# A minibinder against an Aeromonas NAD(P)H-binding protein

Target sequence: MPTTLIFGASRGLGRAFTDHALQLGHRVVALVRHADMASELHTLGVEVVIGDALDPQAVAQACRLADRDARVVSTLGSFRQSAPVDYQGNRHVIDEMERAGLSRLLLVTSLGCGNSWQYLPERARAAFGHEVRLKSLAESWLQTSPLAWQCCSLKRSRIAIYRKTGL

Starting binder: DVEVFVDDDDDGGFQRRTFRFRNDDGGKDKVMFVHVILIDPDDDADEFFDIAAAAAKRVYRANVDDDDDDDDDDFDFFNFALN

Predicted structure:
Amino acid sequence: MPTTLIFGASRGLGRAFTDHALQLGHRVVALVRHADMASELHTLGVEVVIGDALDPQAVAQACRLADRDARVVSTLGSFRQSAPVDYQGNRHVIDEMERAGLSRLLLVTSLGCGNSWQYLPERARAAFGHEVRLKSLAESWLQTSPLAWQCCSLKRSRIAIYRKTGL
Amino acid sequence: DVEVFVDDDDDGGFQRRTFRFRNDDGGKDKVMFVHVILIDPDDDADEFFDIAAAAAKRVYRANVDDDDDDDDDDFDFFNFALN
Repeated sequence: MPTTLIFGASRGLGRAFTDHALQLGHRVVALVRHADMASELHTLGVEVVIGDALDPQAVAQACRLADRDARVVSTLGSFRQSAPVDYQGNRHVIDEMERAGLSRLLLVTSLGCGNSWQYLPERARAAFGHEVRLKSLAESWLQTSPLAWQCCSLKRSRIAIYRKTGL
Repeated sequence: DVEVFVDDDDDGGFQRRTFRFRNDDGGKDKVMFVHVILIDPDDDADEFFDIAAAAAKRVYRANVDDDDDDDDDDFDFFNFALN
């Protein structure tokens, strides 16, 4: 039974990922900040660590609960907050999963990270450019981490692009 | 009824994907992007991406069903799995 370790499971894409993994019969482990969300996810069958991703020890605890073959998903972010979780939380995930011997990560960042910044409209830059810049730092951290350079092959999957809007 | 477009980005080190979601029924043009980076040392990444795409599709459908036109007038959906 596959194990999925999720950071950011309480709402949005992370919650949708959690719900779908449970529907597939996966073992789900999550880190959440608040006891009410932890109780809700526990009722759904999620194994929950209560803690803040800004605390690397909480992240380490969640990583230790996972199997070595676990798939780690991070959707950590903070919309329009000055809190640094988009960078620091994801940095802790990268660092602590490597220390725990986990080697499979799906990191959700944002359109506009790195070279794609030029494609953000001005209104998007004004609204959440700060969070995009923090996620760009997390991408850079991952790129130079042991996780990235220890990967035996950098796989790219190509699916035919169906154009309706002129991509 | 939801079209999913997948773009791979070759930046010299990562498997990057951008999932782009669009309603194909001729309704309001709401587009959502989900930008992901995958590290997977084994050759079994397809299931991982399939789960990500399904999760993103759920988020897209929830946002389209919440039909809040006032919030969307000048603002396309972007990759906002911002937790």

None of these binders was made or assayed; all structures and binding effects are predictions.

## The helix, third strand and flanking loops

With Arg58 to Leu and Phe80 to Ile in place, the binder was predicted to underperform the parent sequence (the best design so far), which was retained. On the binder's helix, Arg58 had grazed target Ala16, Asp19, His20 and Gln23. Leucine made no steady contact, nor did either residue at loop position 80. The pose shifted, and losing a positive charge near Asp19 may have hurt.

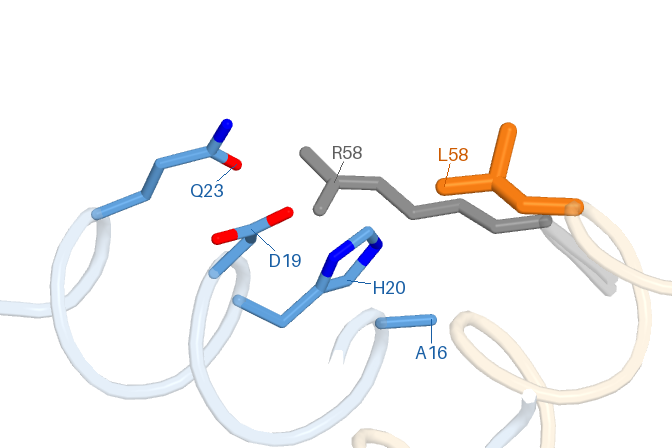
Arg58 to Leu beside target Asp19 and His20, with the old side chain gray, the new orange and target residues blue. These views use one predicted model apiece and draw its polar contacts as dashes; the text follows the consensus of the predictions, so the two can differ.

Phe14 to Val with Ile39 to Leu was probably indistinguishable from the parent in computed binding, and was not kept. In the loop, valine held target Ala148 but let go of Leu142 and Gln143. On the third strand, Leu39 preserved the backbone hydrogen bond to target Leu105 and traded Leu142 for Leu147.

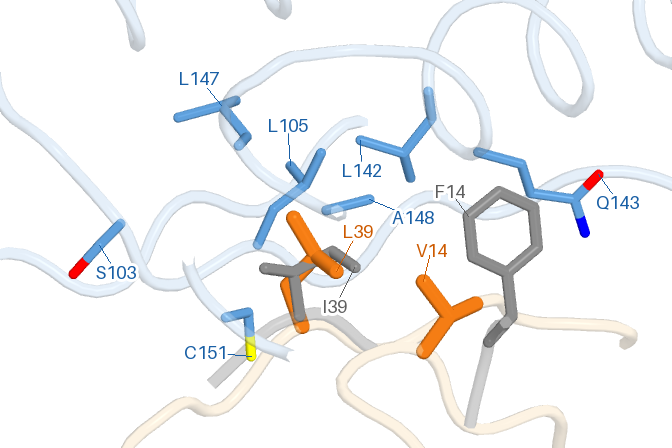
Phe14 to Val and Ile39 to Leu near target Leu142, Leu147 and Ala148.

Ile37 to Glu with Ala81 to Tyr was expected to weaken the complex, and was dropped. Glu37 still paired its backbone with target Leu107, but lost Leu142 and brought a negative charge close to target Glu139, a plausible source of repulsion. The pose moved, and loop residue 81 exchanged target Leu13 for Ser110 and Leu111.

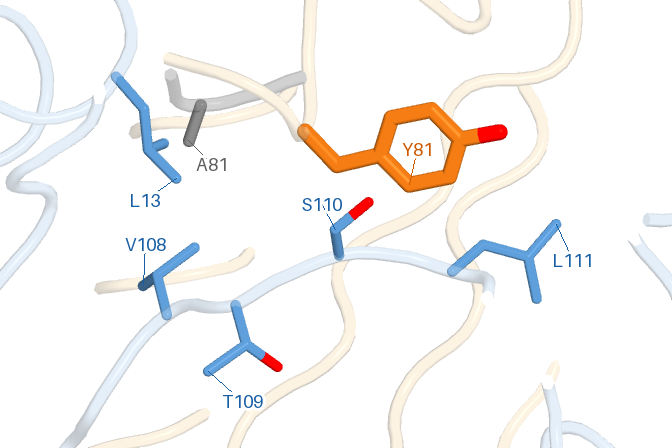
Ala81 to Tyr with target Leu13, Ser110 and Leu111.

When Arg17 went to Tyr and Ile39 to Phe, predicted recognition continued about unaltered, so the parent stayed. Tyr17 gave the binder's second strand a contact with target Arg158. Phe39, in a shifted pose, lost the Leu105 hydrogen bond and only brushed target Cys151. Gains and losses may have cancelled.

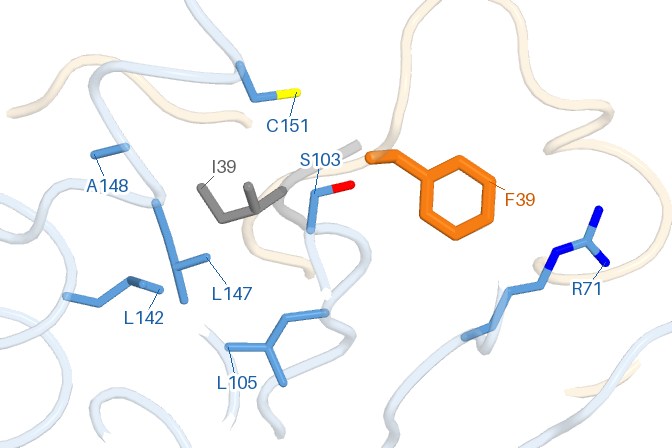
Ile39 to Phe near target Leu105 and Cys151.

## The N-terminal strand and neighboring sites

With Asp7 to Trp and Asp10 to Pro, the binder appeared to outbind the parent in the model, and this variant replaced it. Asp7, on the first strand, had had no steady partner, whereas tryptophan lay against target Tyr119. Pro10 gave up a marginal loop contact with target Arg156. Aromatic packing may have helped, but so might removing two charges or stiffening the loop.

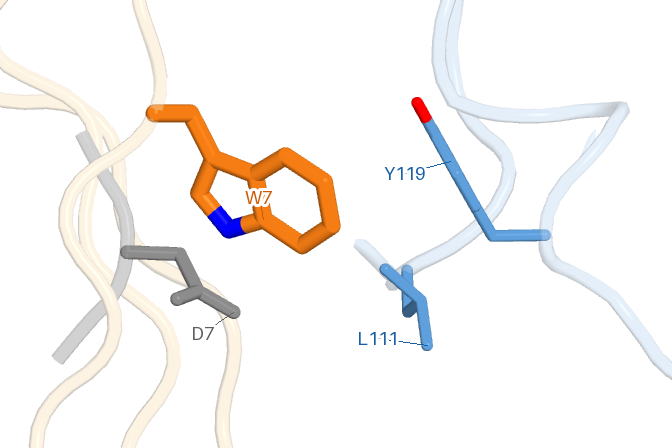
Asp7 to Trp near target Leu111 and Tyr119, with the old binder laid onto the new pose.

Ala54 to Gly with Ala81 to Thr gave a probably looser modelled complex, and was set aside. Ala54 had rested on target His20, which glycine scarcely reached, while residue 81 went from grazing target Ser78 to packing against Ser110. The pose shifted, and binder Ile51 lost target Leu24. Glycine's flexibility may also have unsettled the helix.

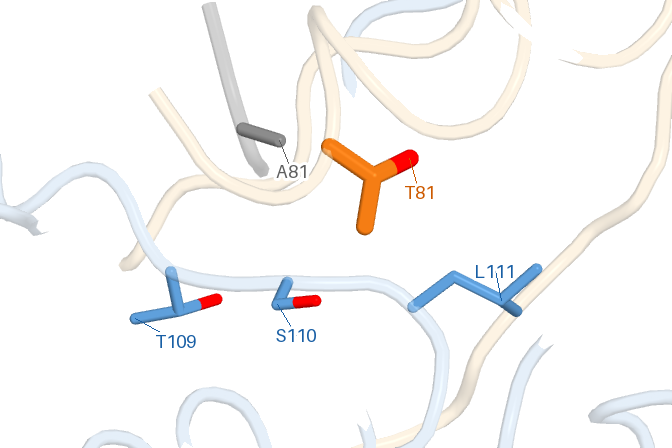
Ala81 to Thr near target Ser110, with the old binder laid onto the new pose.

Phe14 to His with His35 to Leu was expected to weaken the complex greatly, and was discarded. Residue 14 left target Leu142 and Gln143 for Arg156. Leu35 kept the third strand's contacts with target Thr109 through Leu111 and added Arg158. However, the binder repositioned and its Arg16 lost the salt bridge to target Glu139, which may have outweighed the additions.

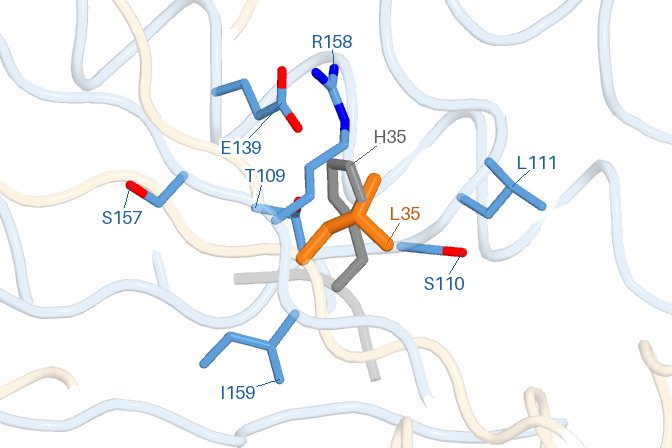
His35 to Leu with target Thr109, Leu111 and Arg158.

Once Val6 became Ser and Ala52 became Leu, predicted recognition improved, and both substitutions were carried forward. Neither residue at position 6 steadily touched the target. On the helix, Ala52 had met only target Phe17, while leucine also reached Leu13, plausibly filling a hydrophobic gap. The gain came despite a pose change that separated binder Trp7 from target Tyr119.

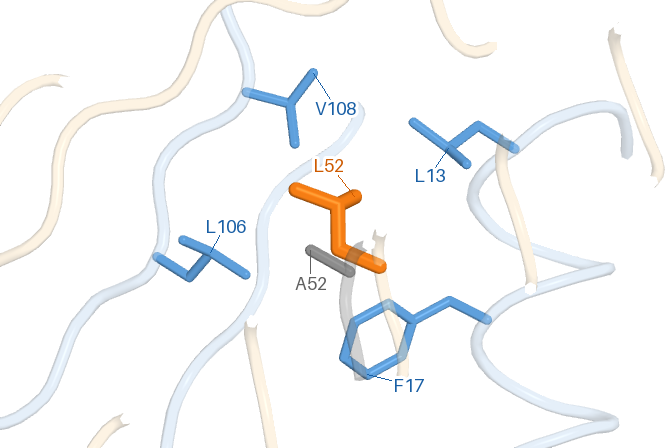
Ala52 to Leu among target Leu13, Phe17 and Leu106.

With Gly13 to Val and Ile39 to Leu, the binder was predicted to outbind the parent and took its place. Gly13 had just grazed target Cys152; valine packed against Cys151 and Cys152, and its backbone hydrogen-bonded to Lys155. Leu39 again kept the Leu105 bond and shed Leu142. In the adjusted pose, binder Gly12 also bonded to Lys155, and Trp7 met target Ser116 and Tyr119. Val13 seemed the likelier contributor, since Leu39 had appeared in a neutral variant, but neither was tested alone.

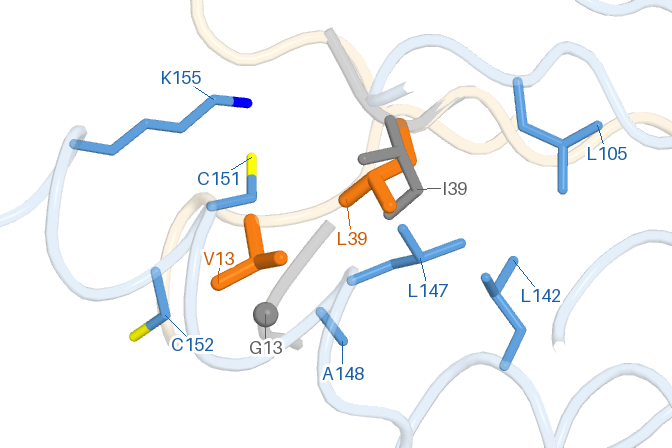
Gly13 to Val and Ile39 to Leu near target Cys151, Cys152 and Lys155.

## Around target Leu111 and Phe128

His35 to Lys with Asp74 to Gln was probably looser than the parent, by prediction, and went no further. Lysine kept the backbone bond to target Thr109 and gained a salt bridge to Glu139 and a hydrogen bond to the Cys113 backbone, but lost Leu111. Previously unengaged, loop position 74 now brushed target Arg123 and Phe128. Binder Trp7 lost its contacts, and the new polar bonds perhaps failed to repay the lost packing.

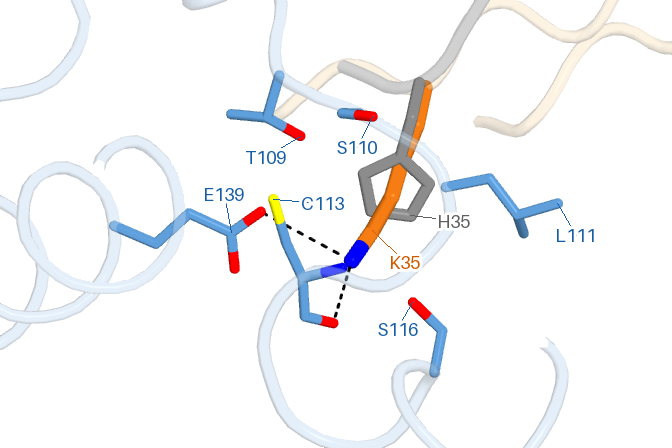
His35 to Lys with target Leu111, Cys113 and Glu139.

Ile51 to Leu with Phe75 to Leu was expected to weaken the complex sharply, and was rejected. Helix residue 51 added target His20 to Phe17 and Leu24, while loop residue 75, previously free, reached target Ala127 and Phe128. These local gains did not explain the drop, though elsewhere binder Trp7 disengaged and the loop lost one bond to target Lys155.

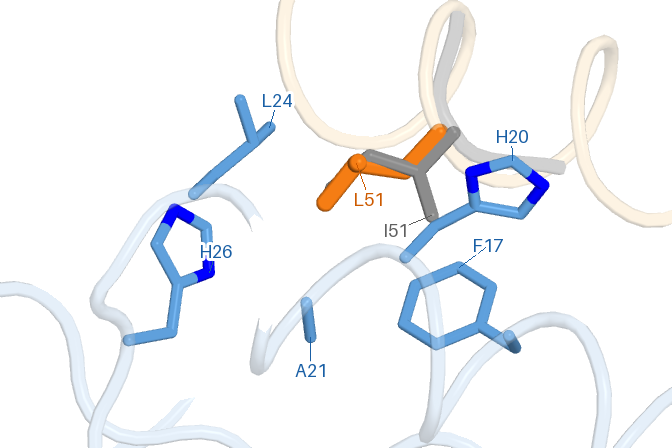
Ile51 to Leu among target Phe17, His20 and Leu24.

When Trp7 and Phe33 each went to His, computed recognition was essentially unchanged, and the parent stood. Position 7 lost target Ser116 and Tyr119, and position 33, on the third strand, lost Leu111. Either those aromatic contacts were dispensable, or new ones from binder His35, Ile37 and Phe48 compensated.

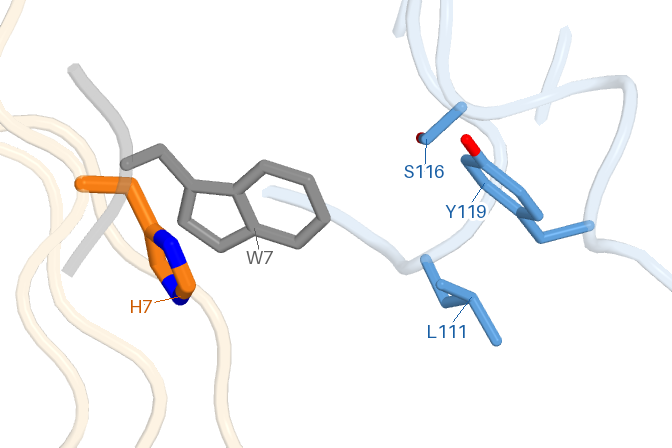
Trp7 to His near target Ser116 and Tyr119.

## The helix face and the approach to it

With Phe49 to Trp and Ala56 to Leu, the binder appeared to underperform the parent in the model, so neither was kept. Tryptophan forfeited Phe49's faint contact with target Leu106, while leucine firmed up alanine's contact with Leu13. Binder Val36 lost target Val108 and Trp7 came away, hinting that the added bulk disturbed the fit.

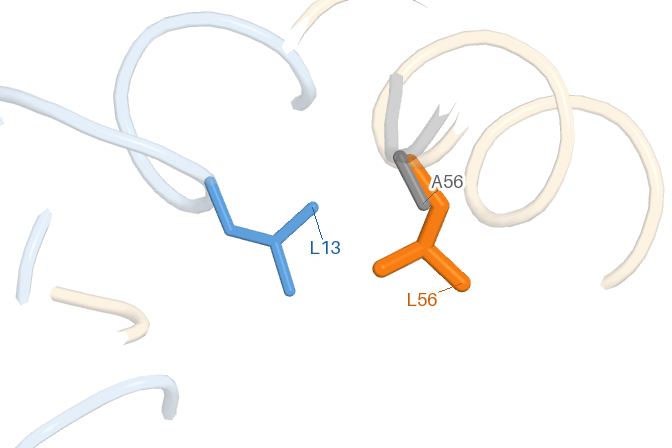
Ala56 to Leu beside target Leu13.

Phe48 to Tyr with Leu52 to Phe was probably far looser in predicted binding, and was abandoned. Phe48 had nestled among target Thr4, Phe17, His26, Arg71 and Val73; tyrosine hydrogen-bonded to Thr4 and His26. Phe52 kept target Leu13 and Phe17 but swapped Leu106 for Val108. The pose shifted and binder Val13 lost target Cys151, suggesting that this groove could not comfortably take both larger residues.

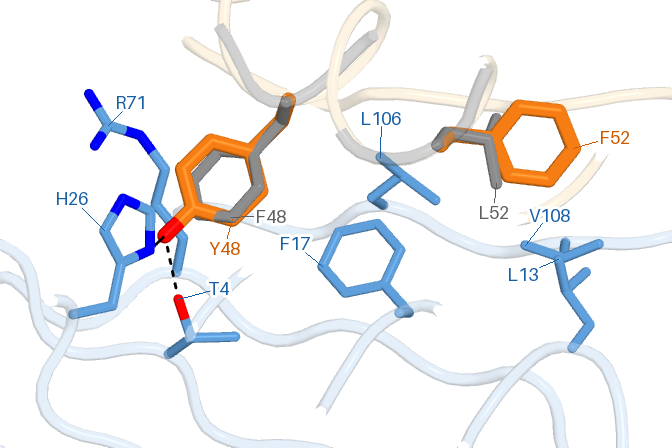
Phe48 to Tyr and Leu52 to Phe with target Thr4, Phe17, His26 and Val108.

Leu38 to Phe with Asp44 to Glu was expected to weaken the complex, and was not adopted. Strand residue 38 contacted target Leu106 either way. Asp44, in the loop before the helix, had held target Arg71 by a salt bridge and a backbone hydrogen bond, and glutamate lost both. Side-chain length therefore seemed to matter as well as charge.

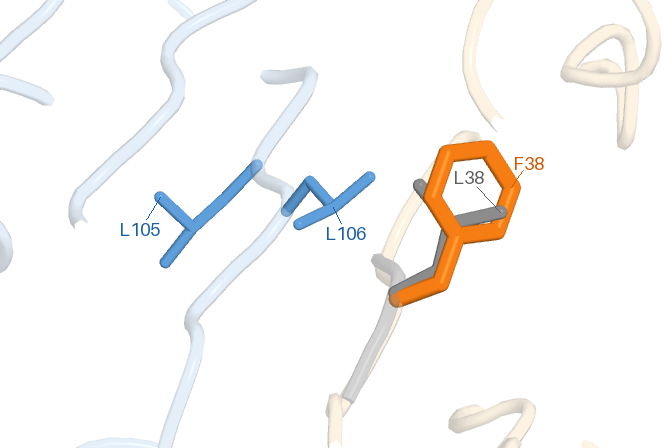
Leu38 to Phe beside target Leu105 and Leu106.

With Ala55 changed to Pro and Val59 to Leu, predicted recognition deteriorated severely, leaving the parent in place. Pro55 added target His20 to Ala16 and Phe17, and Leu59 added target Leu13 to Gly12. But proline lacks the amide hydrogen a helix needs and may have distorted it; the binder's distant loop also lost both backbone bonds to target Lys155.

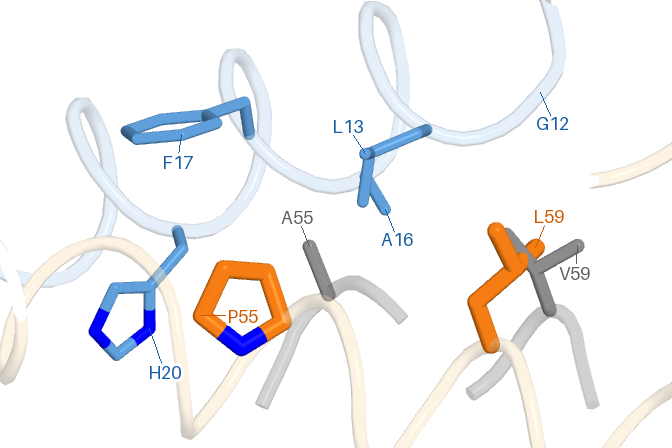
Ala55 to Pro and Val59 to Leu near target Leu13, Ala16 and Phe17.

## What the target asks of a binder

The best design carried Val6 to Ser, Asp7 to Trp, Asp10 to Pro, Gly13 to Val, Ile39 to Leu and Ala52 to Leu. It was predicted to bind far better than the start, with a confidently modelled interface.

Final binder: DVEVFSWDDPDGVFQRRTFRFRNDDGGKDKVMFVHVILLDPDDDADEFFDILAAAAKRVYRANVDDDDDDDDDDFDFFNFALN

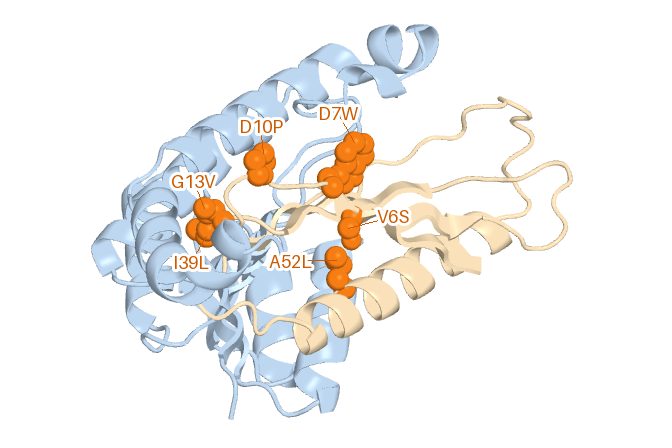
The final complex, with the target pale blue, the binder pale orange and side chains changed from the start as orange spheres.

The predictions favor a binder strand whose residues 35, 37 and 39 pair their backbones with target Thr109, Leu107 and Leu105, with histidine at 35 and aliphatic side chains from 36 to 39. They favor a hydrophobic helix face of Phe48, Ile51, Leu52 and small alanines at 54 and 55, covering target Leu13, Phe17, His20 and Leu24. Binder Val13 suits target Cys151 and Cys152, while the aromatics at 7 and 33 appear negotiable.

Charges should complement the target: binder Arg16 against Glu139, Arg58 against Asp19, and aspartates at 40 and 42 to 44 against Arg71, Arg104, Lys155 and Arg158. Although substitutions were only assessed in pairs, the predictions argue against an acid at binder position 37, a longer acid at 44, glycine or proline within the helix, and enlarging 48 and 52 together.